Engineer: What is the target, and where is the site?

Analyst: It is a Bradyrhizobium protein containing a lysozyme inhibitor LprI N-terminal domain, and the sequence may cover just one domain. The site is a largely helical surface mixing polar and hydrophobic side chains. All structures and effects here come from a prediction model, so real binding may differ.

Engineer: The target sequence is MRQATSNAGAGSSANHRQVLSLAAGVALLAGVTTAHAQSTGIASCDDFLTKYDACVVSKVPEAQRAMYKTQIDQTRKAWVDMAKNPSTKATMDATCKQTLDATKASLTAYGCSF

The starting design, a 77-residue minibinder, is MSEEELKKKIKNLIKKMQKFFLLWFIIMFLILKLGEKYGSEIAKEIIKIFSKIFEKIMKFMMKKLEKLEKELKKAKQ

Predicted starting complex, target first:
């Protein structure tokens, strides 16, 4: 009599686990499991960080990726902290666009798309 | 300190923080490119040290900004 308490349907507990894991598991699982990066809440900043990280993963040799990831993580942390304060948040779109402009030629030379 | 003077100090501090971040980002990017070409082991140590210095300076400027904002809030009462 434990089948109703332990399993939702004898031998077919996959439906019970699917209820726990959400119905759109295939596409969302791929995005959810790989996206642990903290959002800044500012589109131009998050877009830059996402594209720079993708550039590093795809175009930078593995031996050098850790150094680039350190810069990305440091930048994200600084931008998240600045976005928490309304005064600095108001300037963040411009700051992040200036950051892209400052690095765009070098990142494009790596073969990355921005 | 007057409301106007506090507003000016806050604006100037935010401007300094933006300039400092951009300068730091460019310098770090140059170190990354040099490490890619000439050897990553020394570059890794330089990046670690510079990252800690940047983090401390940014935290200091954010704390200073928060103090000025609290003073401005009091001056507006």
């Amino acid at each position: 009599m434990r089948q109703a308490t332990s399993n939702a349907g004898a031998g077919s507990s996959a439906n019970h686990r699917q209820v726990l894991s959400l119905a759109a598991g295939v596409a969302l699982l791929a995005g959810v499991t790989t996206a642990h990066a903290q959002s800044t809440g500012i589109a131009s900043c998050d877009d830059f960080l996402t594209k720079y990280d993708a550039c590093v993963v795809s175009k930078v040799p593995e031996a050098q990726r850790a150094m680039y990831k350190t810069q990305i993580d440091q930048t994200r942390k600084a931008w998240v902290d600045m976005a928490k304060n309304p005064s600095t948040k108001a300037t963040m779109d411009a700051t992040c666009k200036q950051t892209l402009d400052a690095t765009k030629a070098s990142l494009t030379a790596y073969g990355c798309s921005f | 300190m007057s409301e106007e003077e506090l507003k000016k100090k806050i604006k100037n501090l935010i401007k300094k923080m933006q300039k400092f971040f951009l300068l730091w980002f460019i310098i770090m990017f140059l170190i990354l490119k040099l490490g890619e070409k000439y050897g990553s082991e020394i570059a890794k140590e330089i990046i670690k040290i510079f990252s800690k210095i940047f983090e401390k300076i940014m935290k200091f400027m954010m704390k200073k900004l928060e103090k000025l904002e609290k003073e401005l809030k009091k001056a507006k009462q």

Every swap is in the binder, made on the best design so far, the parent sequence. What about Phe29 to Ala with Glu55 to Gln?

Analyst: Phe29 rests against the target's Ser106 and Leu107, and Glu55 forms a salt bridge with its Lys77. Predicted affinity falls. Ala29 and Gln55 only graze the target, and binder Phe25 and Ile26 lose contacts too. The missing ring, the missing charge or both could be responsible.

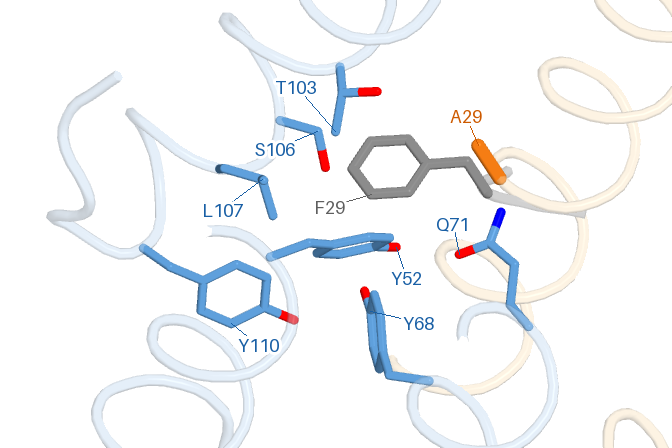
Phe29 to Ala near target Ser106 and Leu107, with the old side chain gray, the new one orange and target residues blue. Throughout, dashed lines are the polar contacts of just the one model drawn; the text follows the consensus of the predictions, so the two can differ.

Engineer: And Met28 to Gln with Ser51 to Glu?

Analyst: Met28 lies against target Gln71, and Ser51 has a backbone hydrogen bond with target Gln74. This mutant scores above the start and becomes the parent sequence. Gln28 keeps the Gln71 contact, and both new residues hydrogen-bond to Gln74. Long polar side chains plausibly suit that glutamine's amide, though neither swap can claim the gain alone.

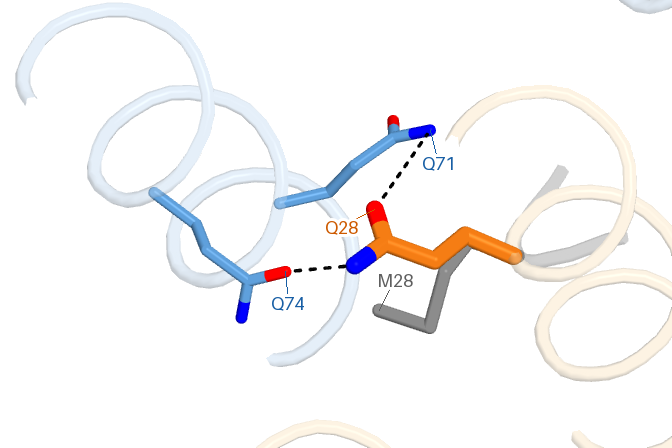
Met28 to Gln beside target Gln71 and Gln74.

Engineer: How about Gln18 to Ser with Leu65 to His?

Analyst: Gln18 hydrogen-bonds to target Thr95, while Leu65 brushes target Asn85 and Thr88. Predicted affinity falls sharply. Ser18 bonds to Thr91 instead and His65 to Asn85, but binder Glu51 and Glu69 lose their bonds to Gln74 and Asn85. Serine may be too short to replace glutamine here.

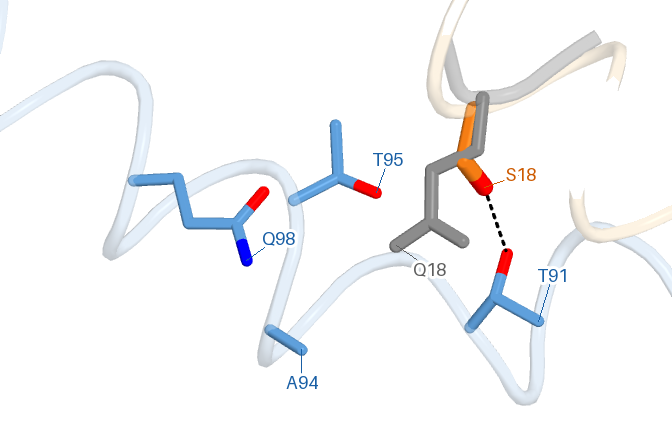
Gln18 to Ser near target Thr91 and Thr95.

Engineer: What happens with Leu32 to Asp and Glu51 to Asp?

Analyst: Leu32 sits against the target's Met67 and Tyr68, and Glu51 bonds to its Gln74. The mutant is far inferior by the score. Asp32 hydrogen-bonds to target Gln64, Tyr68 and Tyr110 but leaves Met67. Asp51 has a backbone bond with Gln74, and binder Gln28 loses its bond there. Stripping water from a short carboxylate may cost more than the new bonds repay.

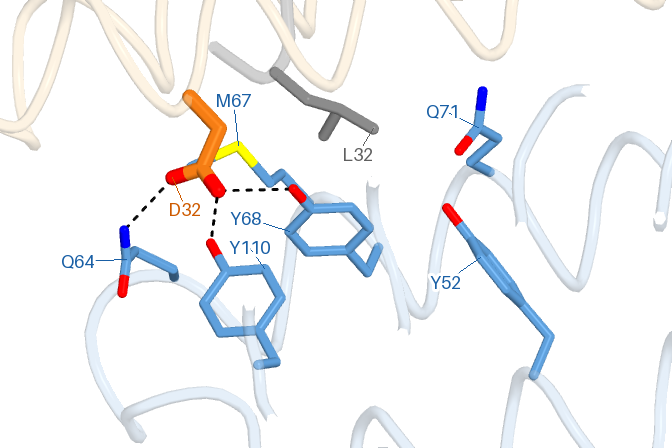
Leu32 to Asp among target Gln64, Met67, Tyr68 and Tyr110.

Engineer: Suppose Leu32 goes to Ile, and Leu65 to Tyr?

Analyst: Leu32 covers target Met67 and Tyr68, while Leu65 hardly reaches the target. The pair is expected to reduce affinity greatly. Ile32 keeps both partners and adds Gln71, and Tyr65 meets target Ser87. Some contacts shift elsewhere, but they don't explain so large a drop.

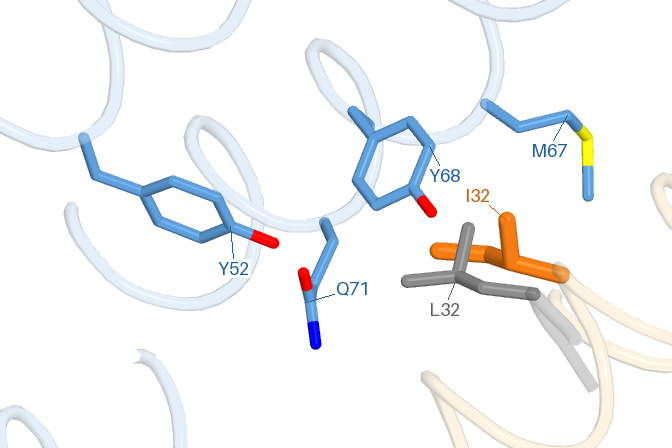
Leu32 to Ile beside target Met67, Tyr68 and Gln71.

Engineer: What of Phe54 to Asn with Glu66 to Arg?

Analyst: Phe54 leans on the target's Ala78, and Glu66 skims its Asn85. The mutant scores far below the parent sequence. Neither new residue holds a lasting contact, and binder Gln18, Phe21 and Glu51 lose interactions. Uncovering the alanine's methyl group is a likely cost, although the charge reversal may contribute.

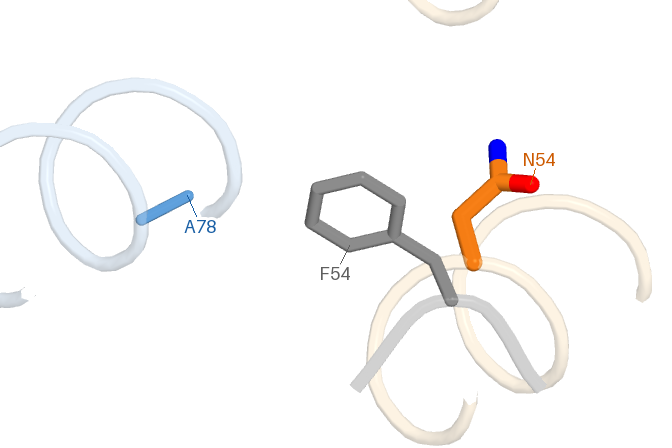
Phe54 to Asn opposite target Ala78.

Engineer: And Gly35 to Ile with Met62 to Tyr?

Analyst: Gly35 is just within reach of target Met67, and Met62 lightly touches target Asp81, Met82, Asn85 and Thr88. Predicted affinity falls steeply. Ile35 presses on Met67 and Tyr62 on Met82, while binder Ser40 loses its hold on target Ala63 and Met67. Bulk at position 35 may crowd that neighbor away.

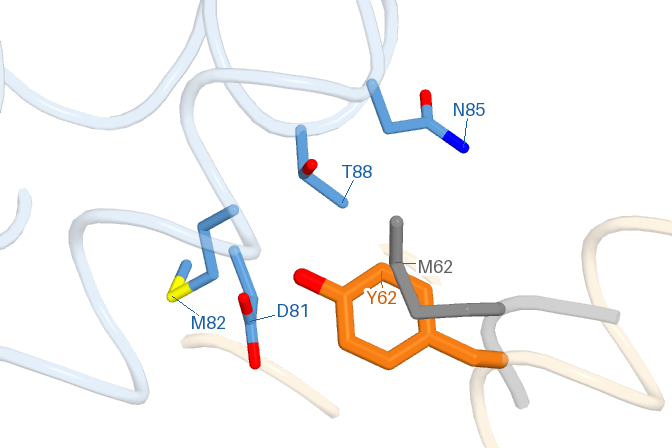
Met62 to Tyr near target Asp81, Met82, Asn85 and Thr88.

Engineer: How do Ile14 to Leu and Leu32 to Lys fare?

Analyst: Ile14 contacts the target's Ser87 and Thr91, and Leu32 its Met67 and Tyr68. Predicted affinity is about unchanged, so the parent sequence stays. Leu14 adds Thr88, and Lys32 keeps both partners while hydrogen-bonding to Gln71. Lysine's hydrocarbon stem can apparently stand in for leucine.

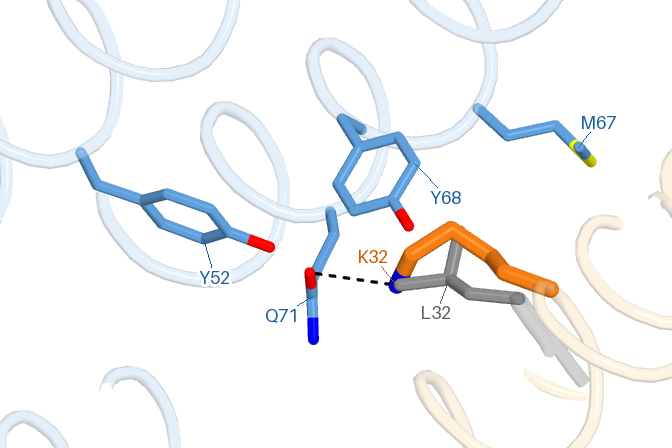
Leu32 to Lys beside target Met67, Tyr68 and Gln71.

Engineer: And Ile14 to Leu with Glu36 to Ile?

Analyst: Ile14 lies on target Ser87 and Thr91; Glu36 touches target Gln64 and hydrogen-bonds to its Tyr68 and Tyr110. This mutant scores below the parent sequence. Leu14 again adds Thr88, while Ile36 retains only Gln64. Losing the tyrosine bonds might matter in this setting, but that swap isn't isolated.

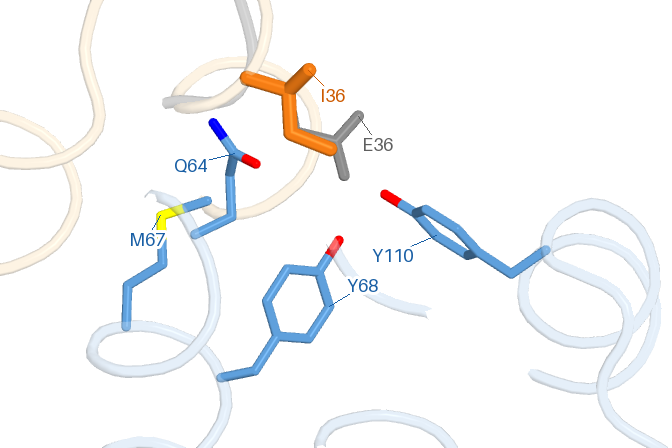
Glu36 to Ile near target Gln64, Tyr68 and Tyr110.

Engineer: What about Glu51 to Phe with Glu69 to Phe?

Analyst: Glu51 hydrogen-bonds to the target's Gln74, and Glu69 to its Asn85 and Ser87. The score holds roughly level, and neither swap is kept. Phe51 lies across target Gln74 and Lys77, and Phe69 against Ser87. Ring contacts may make up for the lost bonds.

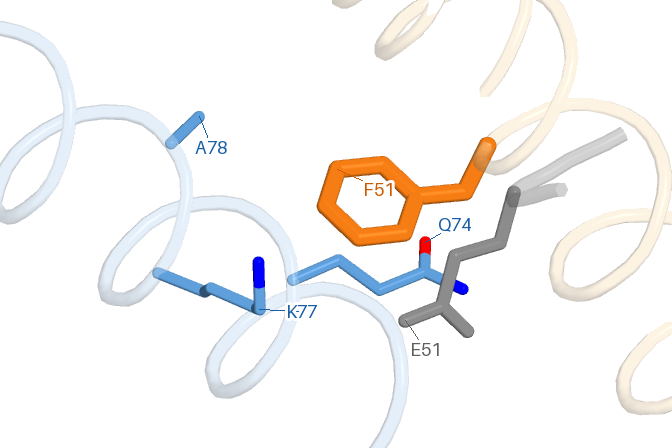
Glu51 to Phe near target Gln74, Lys77 and Ala78.

Engineer: Then Ser40 to Val with Met62 to Tyr?

Analyst: Ser40 bonds to the backbone of target Ala63 and touches Met67; Met62 sits loosely by target Met82 and Thr88. Predicted affinity rises, and both swaps carry forward. Val40 nestles against Gln64 and Met67, a reasonable home for a small hydrophobic group. Tyr62 hydrogen-bonds to the Met82 backbone and contacts Thr88. Its presence here suggests that the earlier drop with Tyr62 owed more to Ile35.

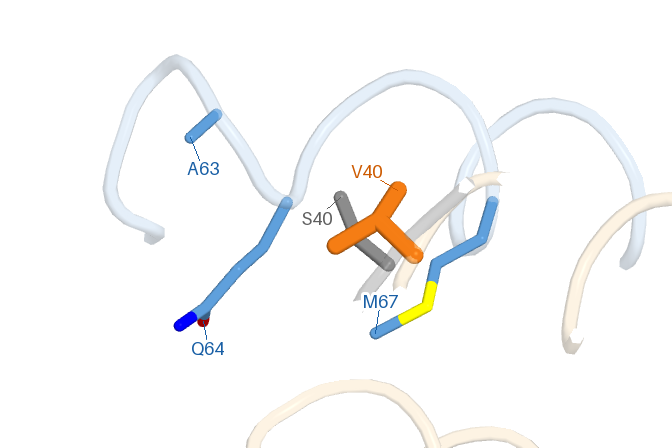
Ser40 to Val near target Ala63, Gln64 and Met67.

Engineer: What about Glu36 to Ile with Ile47 to Leu?

Analyst: Glu36 touches target Gln64 and bonds to Tyr68 and Tyr110. Ile47 contacts target Thr70 and Gln71, with a backbone bond to Gln74. The mutant is superior by the score and becomes the parent sequence. Ile36 keeps only Gln64, and Leu47 gives up Gln71, so contacts don't explain the gain. Leucine favors helices more than isoleucine does, and Ile36 may suit the newly hydrophobic binder Val40 nearby.

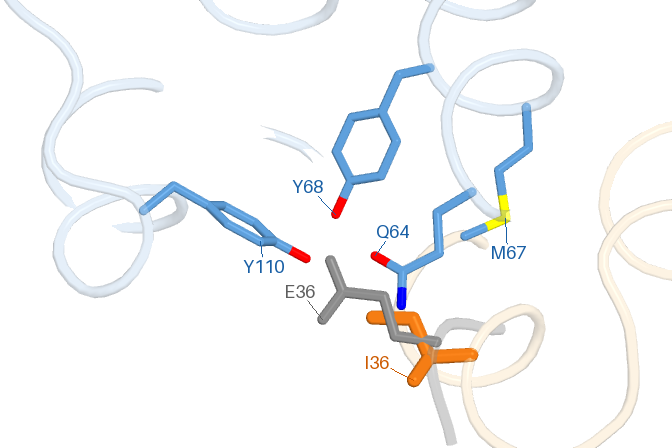
Glu36 to Ile beside target Gln64, Met67, Tyr68 and Tyr110.

Engineer: And Ile36 to Glu with Glu51 to Ser?

Analyst: Ile36 rests on the target's Gln64, and Glu51 on its Gln74. These reversions are expected to reduce affinity. Glu36 regains both tyrosine bonds and touches Met67, while Ser51 still meets Gln74. Those bonds evidently don't guarantee a gain, and either swap could carry the cost.

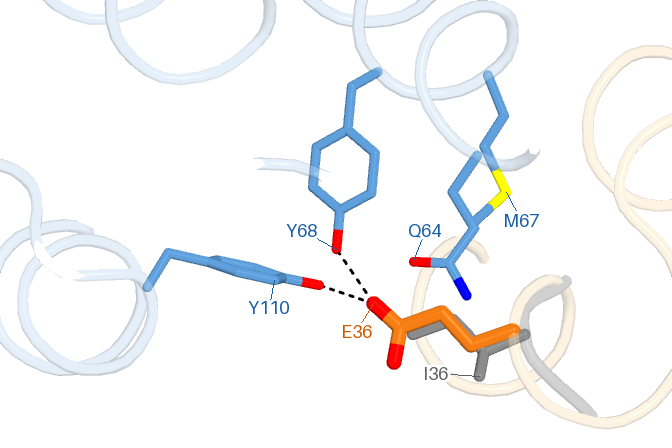
Ile36 to Glu near target Gln64, Met67, Tyr68 and Tyr110.

Engineer: How about Ile26 to Tyr with Phe29 to Val?

Analyst: Ile26 grazes target Ala102, while Phe29 now spans target Tyr52, Gln71, Thr103 and Ser106. The mutant scores about even with the parent sequence, which stays. Tyr26 finds no stable partner, and Val29 only brushes Gln71 and Thr103. The ring seems to matter less than its contacts imply.

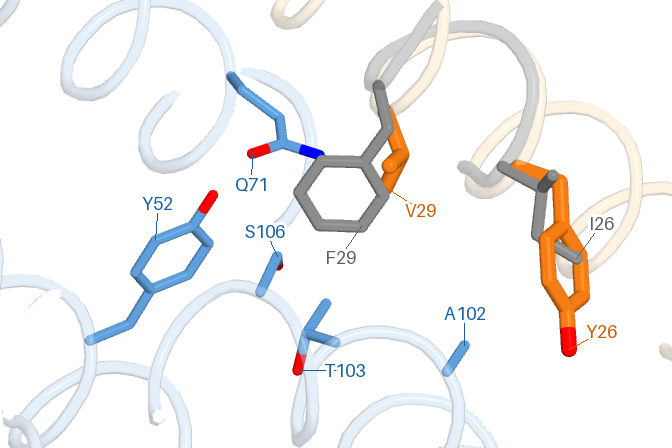
Phe29 to Val and Ile26 to Tyr near target Tyr52, Gln71, Ala102, Thr103 and Ser106.

Engineer: And Ile36 to Val with Val40 to Thr?

Analyst: Ile36 touches the target's Gln64, and Val40 its Met67. Predicted affinity hardly moves, and the swaps are dropped. Each new residue contacts both Gln64 and Met67, probably because similar branched shapes fill much the same space.

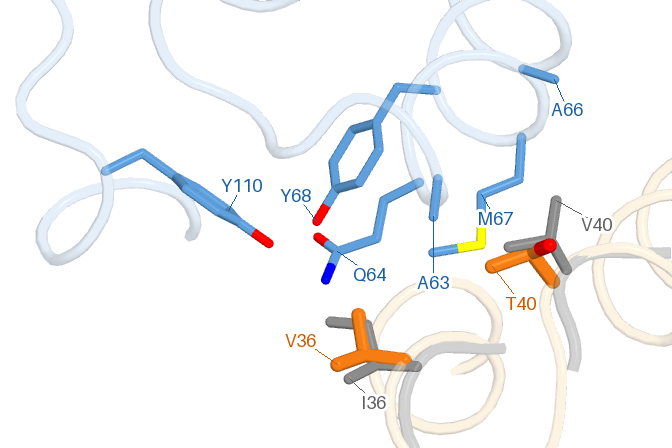
Ile36 to Val and Val40 to Thr beside target Gln64 and Met67.

Engineer: What of Phe29 to Ile with Gly35 to Ala?

Analyst: Phe29 reaches target Tyr52, Gln71, Thr103 and Ser106, and Gly35 skims target Met67. The result is far inferior by the score. Ile29 makes only glancing contacts, and Ala35 meets Met67. Since Val29 is tolerated and Ile35 also accompanies a steep drop, filling the glycine's space is the likelier cause.

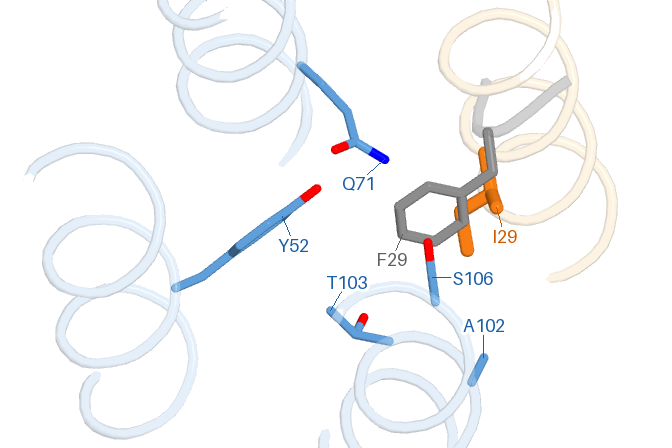
Phe29 to Ile near target Tyr52, Gln71, Thr103 and Ser106.

Engineer: And Phe25 to Val with Phe29 to Gln?

Analyst: Phe25 lies against the target's Gln71, Thr75 and Thr99, and Phe29 against its Tyr52, Gln71, Thr103 and Ser106. Predicted affinity stays about the same, so the parent sequence stands. Val25 keeps only Thr99, and Gln29 only Thr103. The contacts don't explain why losing both rings costs so little.

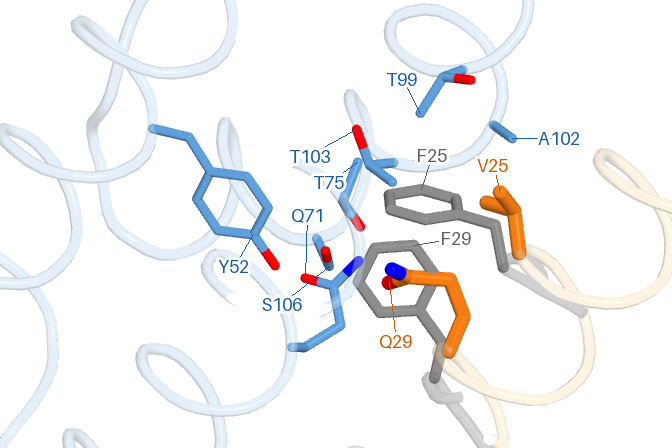
Phe25 to Val and Phe29 to Gln near target Gln71, Thr75, Thr99 and Thr103.

Engineer: Which design is best overall?

Analyst: The one carrying Met28 to Gln, Glu36 to Ile, Ser40 to Val, Ile47 to Leu, Ser51 to Glu and Met62 to Tyr. It scores far above the start, with a confidently predicted interface. Its sequence is MSEEELKKKIKNLIKKMQKFFLLWFIIQFLILKLGIKYGVEIAKEILKIFEKIFEKIMKFMYKKLEKLEKELKKAKQ

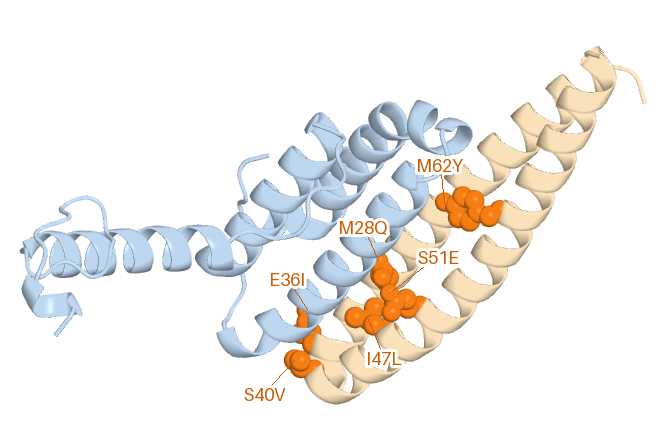
The final complex, with the target pale blue, the binder pale orange and side chains that differ from the start as orange spheres.

Engineer: So what does this target want from a binder?

Analyst: The predictions favor hydrophobic cover along both binder helices, with polar partners for the target's polar groups. Binder Phe21 lies against target Thr75, Trp79, Met82 and Thr95, though no mutant probes it, and Phe54 covers target Ala78. Binder Leu32, Ile36 and Val40 supply aliphatic surface around target Gln64, Met67 and Tyr68, with Leu47 on target Thr70 and Tyr62 on target Thr88.

Among polar contacts, they favor long side chains: binder Gln28 and Glu51 at target Gln74, Gln18 at target Thr95, and Glu55 opposite target Lys77. Binder Phe25 and Phe29 touch much of the site but appear replaceable in the final design.

They argue against enlarging binder Gly35, putting Asp or Ile at 32, putting His or Tyr at 65, or shortening the side chains at 18, 51 and 54. Each warning rests on paired swaps, so the blame is inferred. Extra hydrogen bonds alone are no reliable route to higher predicted affinity.